# Editing a helical minibinder against dephospho-CoA kinase

The surface this binder covers on dephospho-CoA kinase from Planctomycetota is built mainly from two largely helical stretches. One displays a phenylalanine and a proline among arginines, while the other offers small alanines flanked by charged side chains. The binder is a three-helix protein of 80 residues. Every structure and binding outcome here is computed rather than measured.

Target sequence: MPVIGLIGGIGGGKSAAASILAGRGAEVVDADAVGHEVLRRPEVARRVAERFGPGAIAADGRVDRRALGRVVFADPAARRDLEAIVHPPMFEEFERRIAAARSRGDAPLVVLDAAILLESGWDRACDAVAFVDAPREARLDRVRRDRGWSDAELTAREAAQWPLERKKARADHVLTNDGDPARLEAEVDRLLMKLAPAEPAP

Starting binder: SDERAKALLLKIGKLMIEARKLNEEGKLSEEEFDYIFSILYFIFAEIDEGLDDGFDDEELLDEFEEKVEELRKRIEKAKQ

Folding the sequences together gives this model.
């Protein structure tokens, strides 16, 4: 059972590809959801309070992300310390979910859906990386419709990430998303065929 | 305000593009680039998240604008 990292550009349809994969029986591990879970763990909150002070913790004992942000925003060393607290338990949770899926044996693959997959080095948990590739015009149309963003706003947000060509160069597979849902479904089905050990004869 | 926050977000985006270009040209060291870019990125992410709900923390925007201006001056110095 392979583990696939899923990446793409802003507005590129990565979530649509993940949904199609889930409909084909894939186990999807959502890194944002894992991150939120990790931040609720009492031992993580304790480590955050120890490093950054009790002001980083809300009254309910959870990490106060806005308060923590004010403490760390201008200090890259402090942000690296925060990542050192949060990323290891996140990666352990990825590995636990991958192992659980392998133990059940009922999924054709696991998808690790992480916006910072390459930046964090979490691609080391993956057997391969798939890039959801959409033309900029299609991505702009989607963010205009869904978020009301201008071209300049999309450009500014793209500047905050690795250039798309760098991400695409690191991918083992490219899924073309030209705006036609049937095309994306076919691309996903082709990926699944490539990852299967052999197609059984009827 | 949302207008103020959006203007800062666009300014940060332009600065991130400039910093990456200067680093590729060897005019910013990897250390200076990492310092500038990581701070710009964090402020960008905070503004972007805040715009979803309406950005009304003018004191925080003051802090962000001050830091962004400091980083802009570092970028300008690197062009020399």
């Amino acid at each position: 059972m392979p583990v696939i990292g899923l990446i793409g550009g802003i507005g590129g349809g990565k979530s649509a590809a993940a949904s199609i994969l889930a409909g084909r029986g894939a186990e999807v591990v959502d890194a944002d959801a894992v991150g939120h879970e990790v931040l609720r763990r009492p031992e993580v909150a304790r480590r955050v309070a120890e490093r950054f002070g009790p002001g980083a913790i809300a009254a309910d004992g959870r990490v106060d992300r806005r308060a923590l942000g004010r403490v760390v925003f201008a200090d890259p060393a402090a942000r690296r310390d925060l990542e050192a607290i949060v990323h290891p338990p996140m990666f352990e949770e990825f590995e636990r979910r991958i192992a659980a899926a392998r133990s059940r044996g009922d999924a054709p693959l696991v998808v690790l859906d992480a916006a910072i997959l390459l930046e964090s080095g979490w691609d080391r948990a993956c057997d391969a990386v798939a890039f959801v590739d959409a033309p900029r015009e299609a991505r702009l149309d989607r963010v205009r419709r869904d978020r009301g963003w201008s071209d300049a706003e999309l450009t500014a947000r793209e500047a905050a990430q690795w250039p798309l060509e760098r991400k695409k160069a690191r991918a083992d597979h490219v899924l073309t998303n030209d705006g036609d849902p049937a095309r994306l479904e076919a691309e996903v089905d082709r990926l699944l065929m490539k990852l299967a050990p052999a197609e059984p004869a009827p | 305000s949302d207008e103020r926050a959006k203007a800062l977000l666009l300014k940060i985006g332009k600065l991130m593009i400039e910093a990456r270009k200067l680093n590729e040209e060897g005019k910013l060291s990897e250390e200076e680039f990492d310092y500038i870019f990581s701070i710009l990125y964090f402020i960008f992410a905070e503004i972007d998240e805040g715009l979803d709900d309406g950005f009304d923390d003018e004191e925080l925007l003051d802090e962000f604008e001050e830091k962004v201006e400091e980083l802009r001056k570092r970028i300008e110095k690197a062009k020399q």

## Step 1: Ser38Ala and Phe64Leu

Ser38, on the binder's second helix, hydrogen-bonds to target Arg79, and Phe64, on its third, rests against target Phe73. With both replaced, predicted affinity decreases, so the starting design remains the running best.

Ala38 touches target Pro76 and Arg79 without hydrogen bonding, and Leu64 still meets Phe73. Either the lost hydrogen bonding or the missing aromatic ring could be responsible.

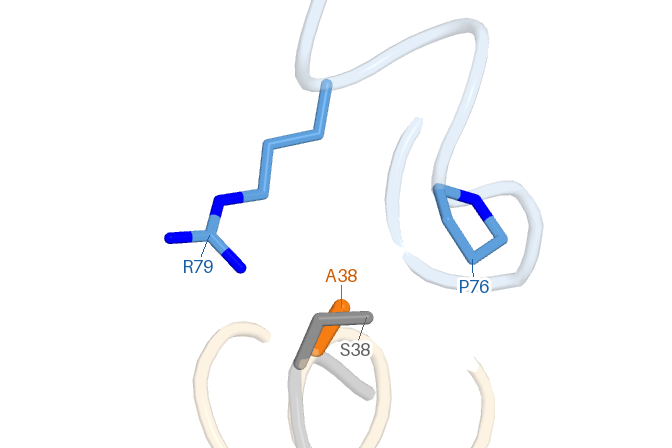
Ser38Ala beside target Pro76 and Arg79, with the old side chain gray, the new one orange and target residues blue. Only one of the repeated predictions is pictured each time, with dashes for its possible hydrogen bonds; the description keeps to bonds found in a majority of the models.

## Step 2: Lys6Leu and Glu63Met

Lys6, on the binder's first helix, lies against target Glu153, while Glu63, on its third, forms a salt bridge with target Arg70. The pair comes out ahead in the prediction and becomes the running best.

Leu6 keeps the Glu153 contact, Met63 settles against target Phe73, and a salt bridge appears between binder Glu46 and target Arg65. Flexible, nonpolar methionine suits an aromatic neighbor, which may explain the gain, but neither edit can be credited alone.

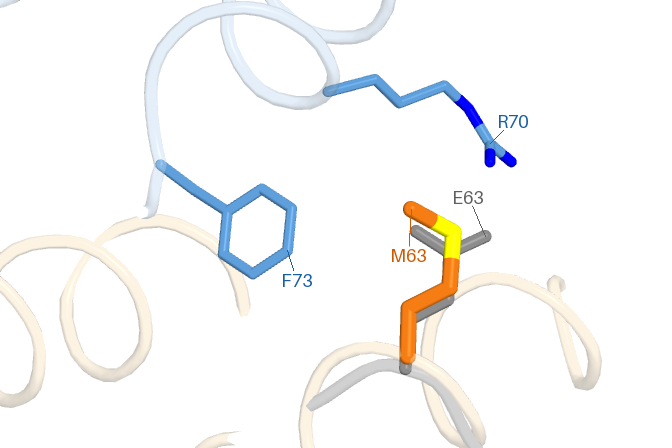
Glu63Met with target Arg70 and Phe73.

## Step 3: Phe42Tyr and Glu49Met

On the binder's second helix, Phe42 nestles among target Gly69, Val72, Phe73 and Arg79, and Glu49 pairs with target Arg65. Predicted affinity is essentially unchanged, and neither edit is kept.

Tyr42 has the same neighbors, whereas Met49 only grazes Arg65. The salt bridge looks dispensable, unless the edits offset each other.

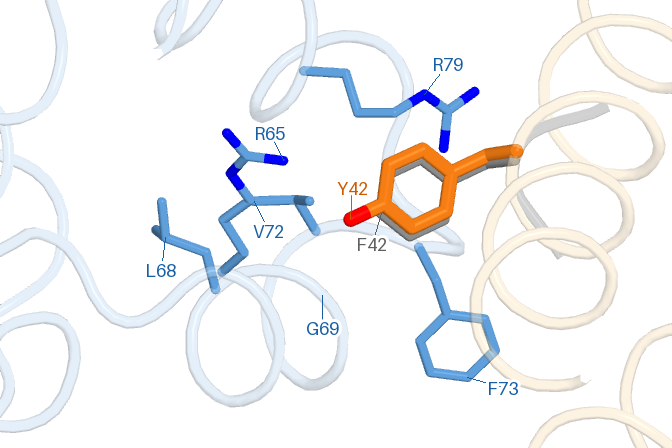
Phe42Tyr with target Arg65, Gly69, Val72, Phe73 and Arg79.

## Step 4: Phe42Tyr

Here the only edit adds a hydroxyl to binder Phe42, the ring lying against target Gly69, Val72, Phe73 and Arg79. The design comes out level in the prediction and is set aside. The contacts persist, suggesting that the ring does the work and the hydroxyl is simply accommodated.

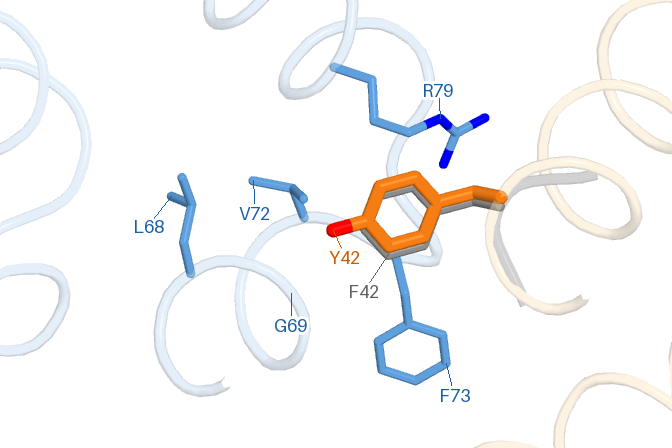
Phe42Tyr among target Leu68, Gly69, Val72, Phe73 and Arg79.

## Step 5: Lys21Glu

Lys21, on the binder's first helix, has no lasting contact with the target. Reversing its charge leaves predicted affinity about where it was, and the running best stands. Glu21 also finds no partner, which probably explains the indifference.

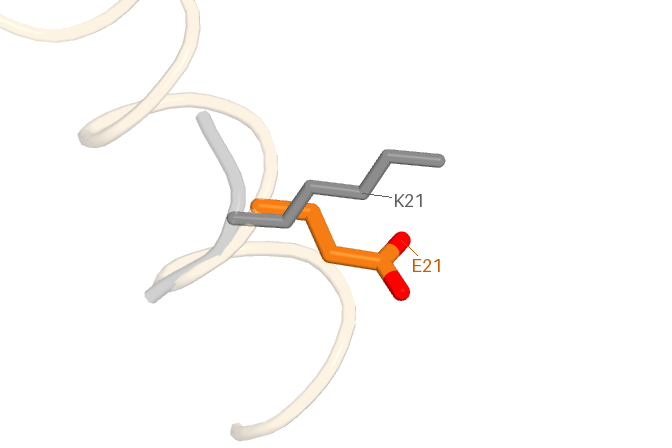
Lys21Glu, with no target residue near enough to draw.

## Step 6: Ser38Asp and Phe42Trp

Binder Ser38 hydrogen-bonds to target Arg79, which also borders the site holding binder Phe42, a helical turn away. Replacing both is predicted neither to stabilize nor to destabilize the complex, and the pair is dropped.

Asp38 forms a salt bridge with Arg79 and touches target Pro76. Trp42 keeps the old ring's contacts and reaches target Leu82. The added contacts bring no evident benefit, perhaps because stripping water from aspartate has a cost.

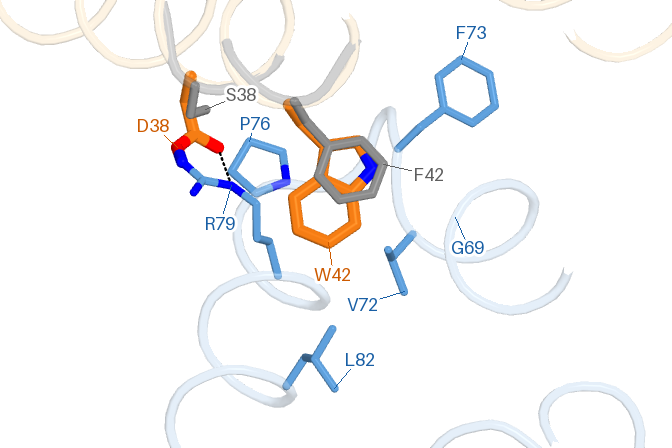
Ser38Asp and Phe42Trp with target Phe73, Pro76, Arg79 and Leu82.

## Step 7: Phe44Lys and Asp52Tyr

On the binder's second helix, Phe44 covers target Ala156, Arg157 and Ala160, and Asp52 forms a salt bridge with target Arg147. Predicted affinity decreases sharply, and both edits are discarded.

Lys44 retains only Ala160, and Tyr52 just brushes target Arg147 and Trp149. Binder Glu46 loses its bridge to target Arg65, although binder Leu9 and Phe37 pick up Arg157 and Ala160, respectively. Adding a positive charge and removing a negative one plausibly suits this arginine-rich surface poorly, though each edit's share is unknown.

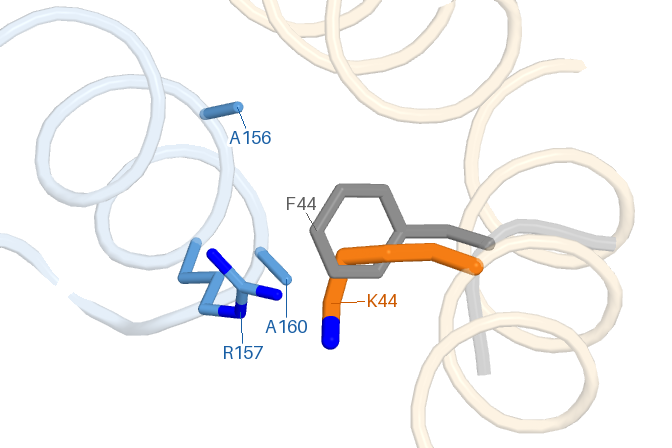
Phe44Lys with target Ala156, Arg157 and Ala160.

## Step 8: Glu49Met

Binder Glu49 lies along target Arg65 and pairs with its charge. With methionine there, predicted affinity holds steady, and the running best stays. Met49 touches Arg65 without a salt bridge, so that pairing seems to contribute little, as is common for ion pairs that compete with water.

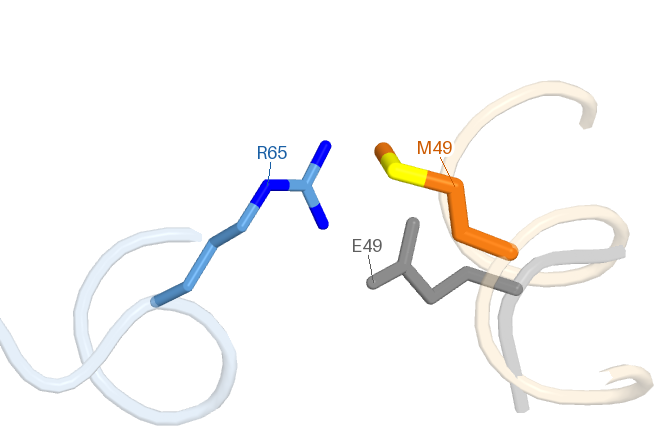
Glu49Met beside target Arg65.

## Step 9: Met63Arg and Phe64Tyr

Met63 and Phe64, neighbors on the binder's third helix, both lean on target Phe73. The edited design roughly ties with the running best in the prediction and is not carried forward.

Both new side chains still meet Phe73, and Arg63 hydrogen-bonds to the backbone of target Arg70. Elsewhere, binder Arg20 comes close to the like charge of target Arg166. Arginine's long stem may stand in for methionine, or gains and losses may cancel.

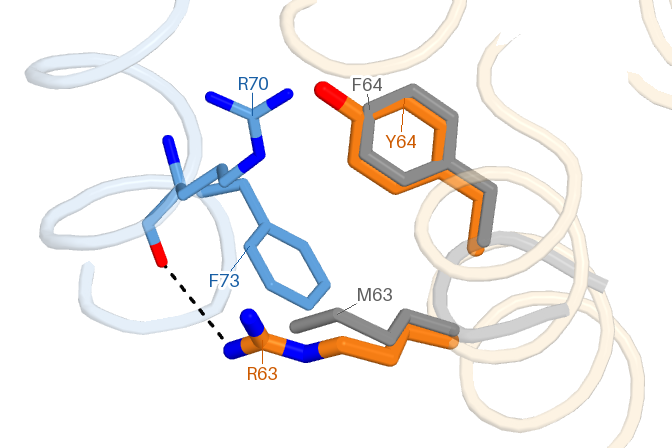
Met63Arg and Phe64Tyr with target Arg70 and Phe73.

## Step 10: Phe44Leu

Binder Phe44, lying across target Ala156, Arg157 and Ala160, gives way to a smaller nonpolar residue. Predicted affinity increases, making this the running best.

Leu44 only skims Ala156 and Ala160, while binder Leu9 now reaches Arg157. Leu44's own contacts do not explain the gain. Possibly the bulky ring hinders the surrounding residues from seating against the target helix.

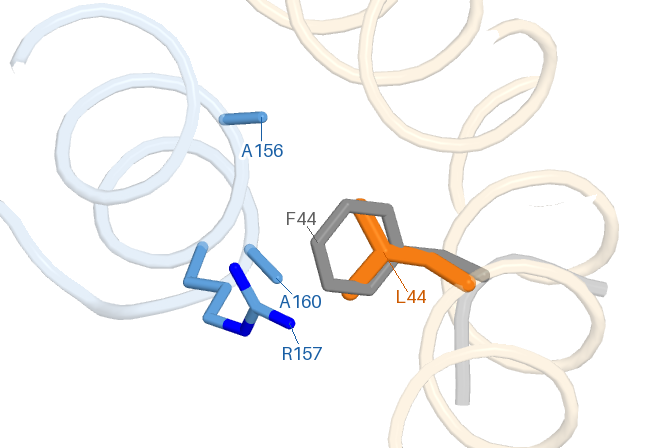
Phe44Leu with target Ala156, Arg157 and Ala160.

## Step 11: Glu30Gln

Glu30, near the start of the binder's second helix, has no consistent partner on the target. Removing its charge makes no appreciable difference to predicted affinity, and the edit is not kept. Gln30 is equally unengaged, so the position appears to lie outside the interface.

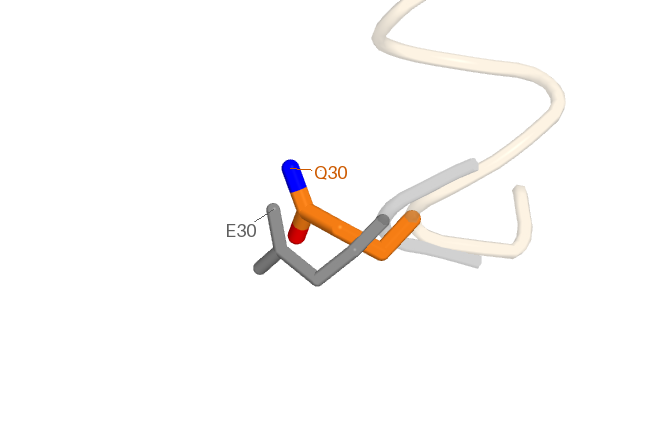
Glu30Gln, with no target residue close enough to show.

## Step 12: Phe42Tyr

Binder Phe42, still against target Gly69, Val72, Phe73 and Arg79, becomes tyrosine in the design carrying Leu44. It comes out neither ahead nor behind in the prediction, so phenylalanine stays. Tyr42 makes the same contacts, suggesting that Leu44 has not altered this site's tolerance.

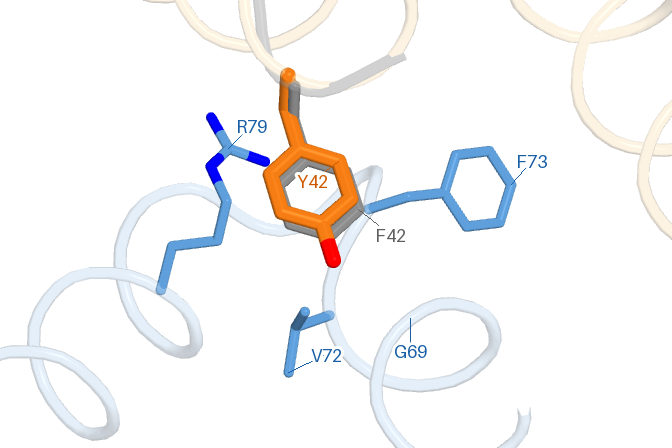
Phe42Tyr against target Gly69, Val72, Phe73 and Arg79.

## Step 13: Glu49Asp

This edit shortens binder Glu49, a salt-bridge partner of target Arg65, while keeping its charge. Predicted affinity is much the same, and the running best is retained.

Asp49 has no stable target contact, while binder Leu44 gains one with target Arg157. As with methionine, the bridge from position 49 seems expendable.

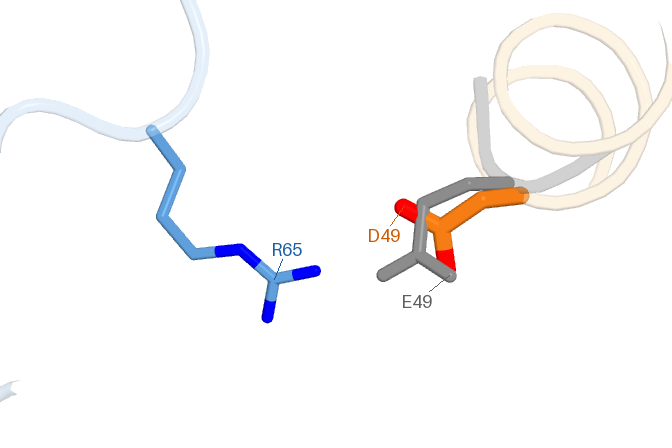
Glu49Asp with target Arg65.

## Step 14: Leu10Phe and Glu46Ser

Leu10, on the binder's first helix, sits against target Ala152 and Glu153, and Glu46, on its second, pairs with target Arg65. Together the edits are predicted to destabilize the complex greatly, and neither is kept.

Phe10 touches the same residues, Ser46 loses hold of the target, and the bridge from binder Asp52 to target Arg147 disappears. The lost charge pairs could account for this, as could a larger ring shifting the binder.

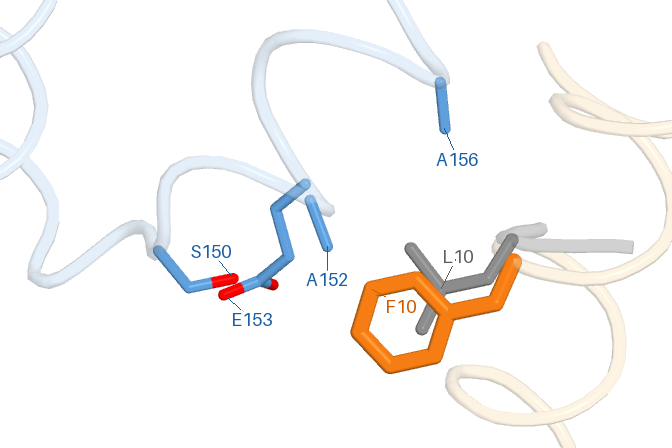
Leu10Phe with target Ser150, Ala152, Glu153 and Ala156.

## Step 15: Glu30Gln and Phe42Tyr

Binder Glu30 has no regular target contact, while binder Phe42 occupies its site among target Gly69, Val72, Phe73 and Arg79. Editing both leaves predicted affinity about level, and the running best is unchanged. Gln30 stays free and Tyr42 preserves the ring's contacts, consistent with each edit's behavior alone.

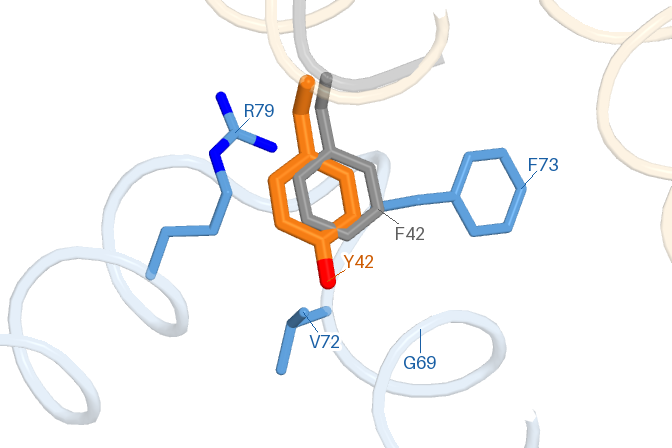
Phe42Tyr with target Gly69, Val72, Phe73 and Arg79.

## The final design

The overall best comes from step 10 and carries Lys6Leu, Phe44Leu and Glu63Met. Its predicted affinity is far higher than the starting design's, and its interface is modelled with confidence.

Final binder: SDERALALLLKIGKLMIEARKLNEEGKLSEEEFDYIFSILYFILAEIDEGLDDGFDDEELLDMFEEKVEELRKRIEKAKQ

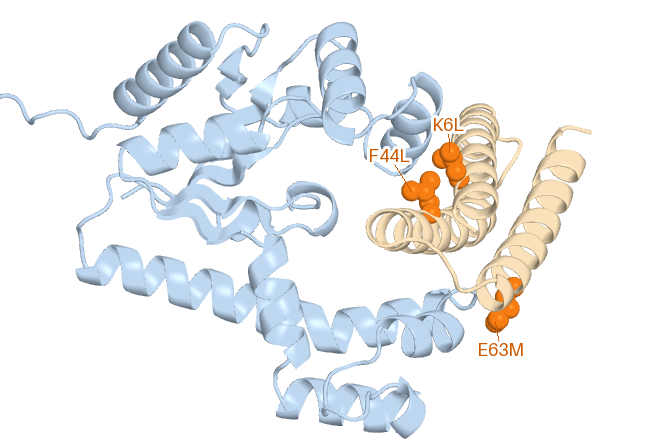
The whole final complex, with the target pale blue, the binder pale orange and side chains that differ from the start as orange spheres.

## What this target wants from a binder

The predictions favor nonpolar cover around target Phe73, supplied by binder Phe42, Ile43, Met63 and Phe64. Position 42 accepts tyrosine, or tryptophan alongside Asp38, without gain. Met63 is favored together with Leu6, which meets target Glu153.

Along the target's alanine-rich helix, the model places binder Leu9, Leu10, Met16, Ile17, Phe37 and Tyr41. At binder position 44, leucine is preferred to phenylalanine, the only gain traced to a single edit.

Acidic binder residues meet the target's arginines: Glu46 pairs with Arg65, Asp48 with Arg157, Asp52 with Arg147 and Asp57 with Arg70. Binder position 38 appears to suit a polar partner for target Arg79, whereas positions 21, 30 and 49 are indifferent to the edits tried.

The predictions disfavor Ser38Ala with Phe64Leu and, much more strongly, Phe44Lys with Asp52Tyr or Leu10Phe with Glu46Ser. Both large losses break the salt bridges from binder positions 46 and 52, so the cautious inference is to keep those acidic and use moderately sized nonpolar side chains at 10 and 44.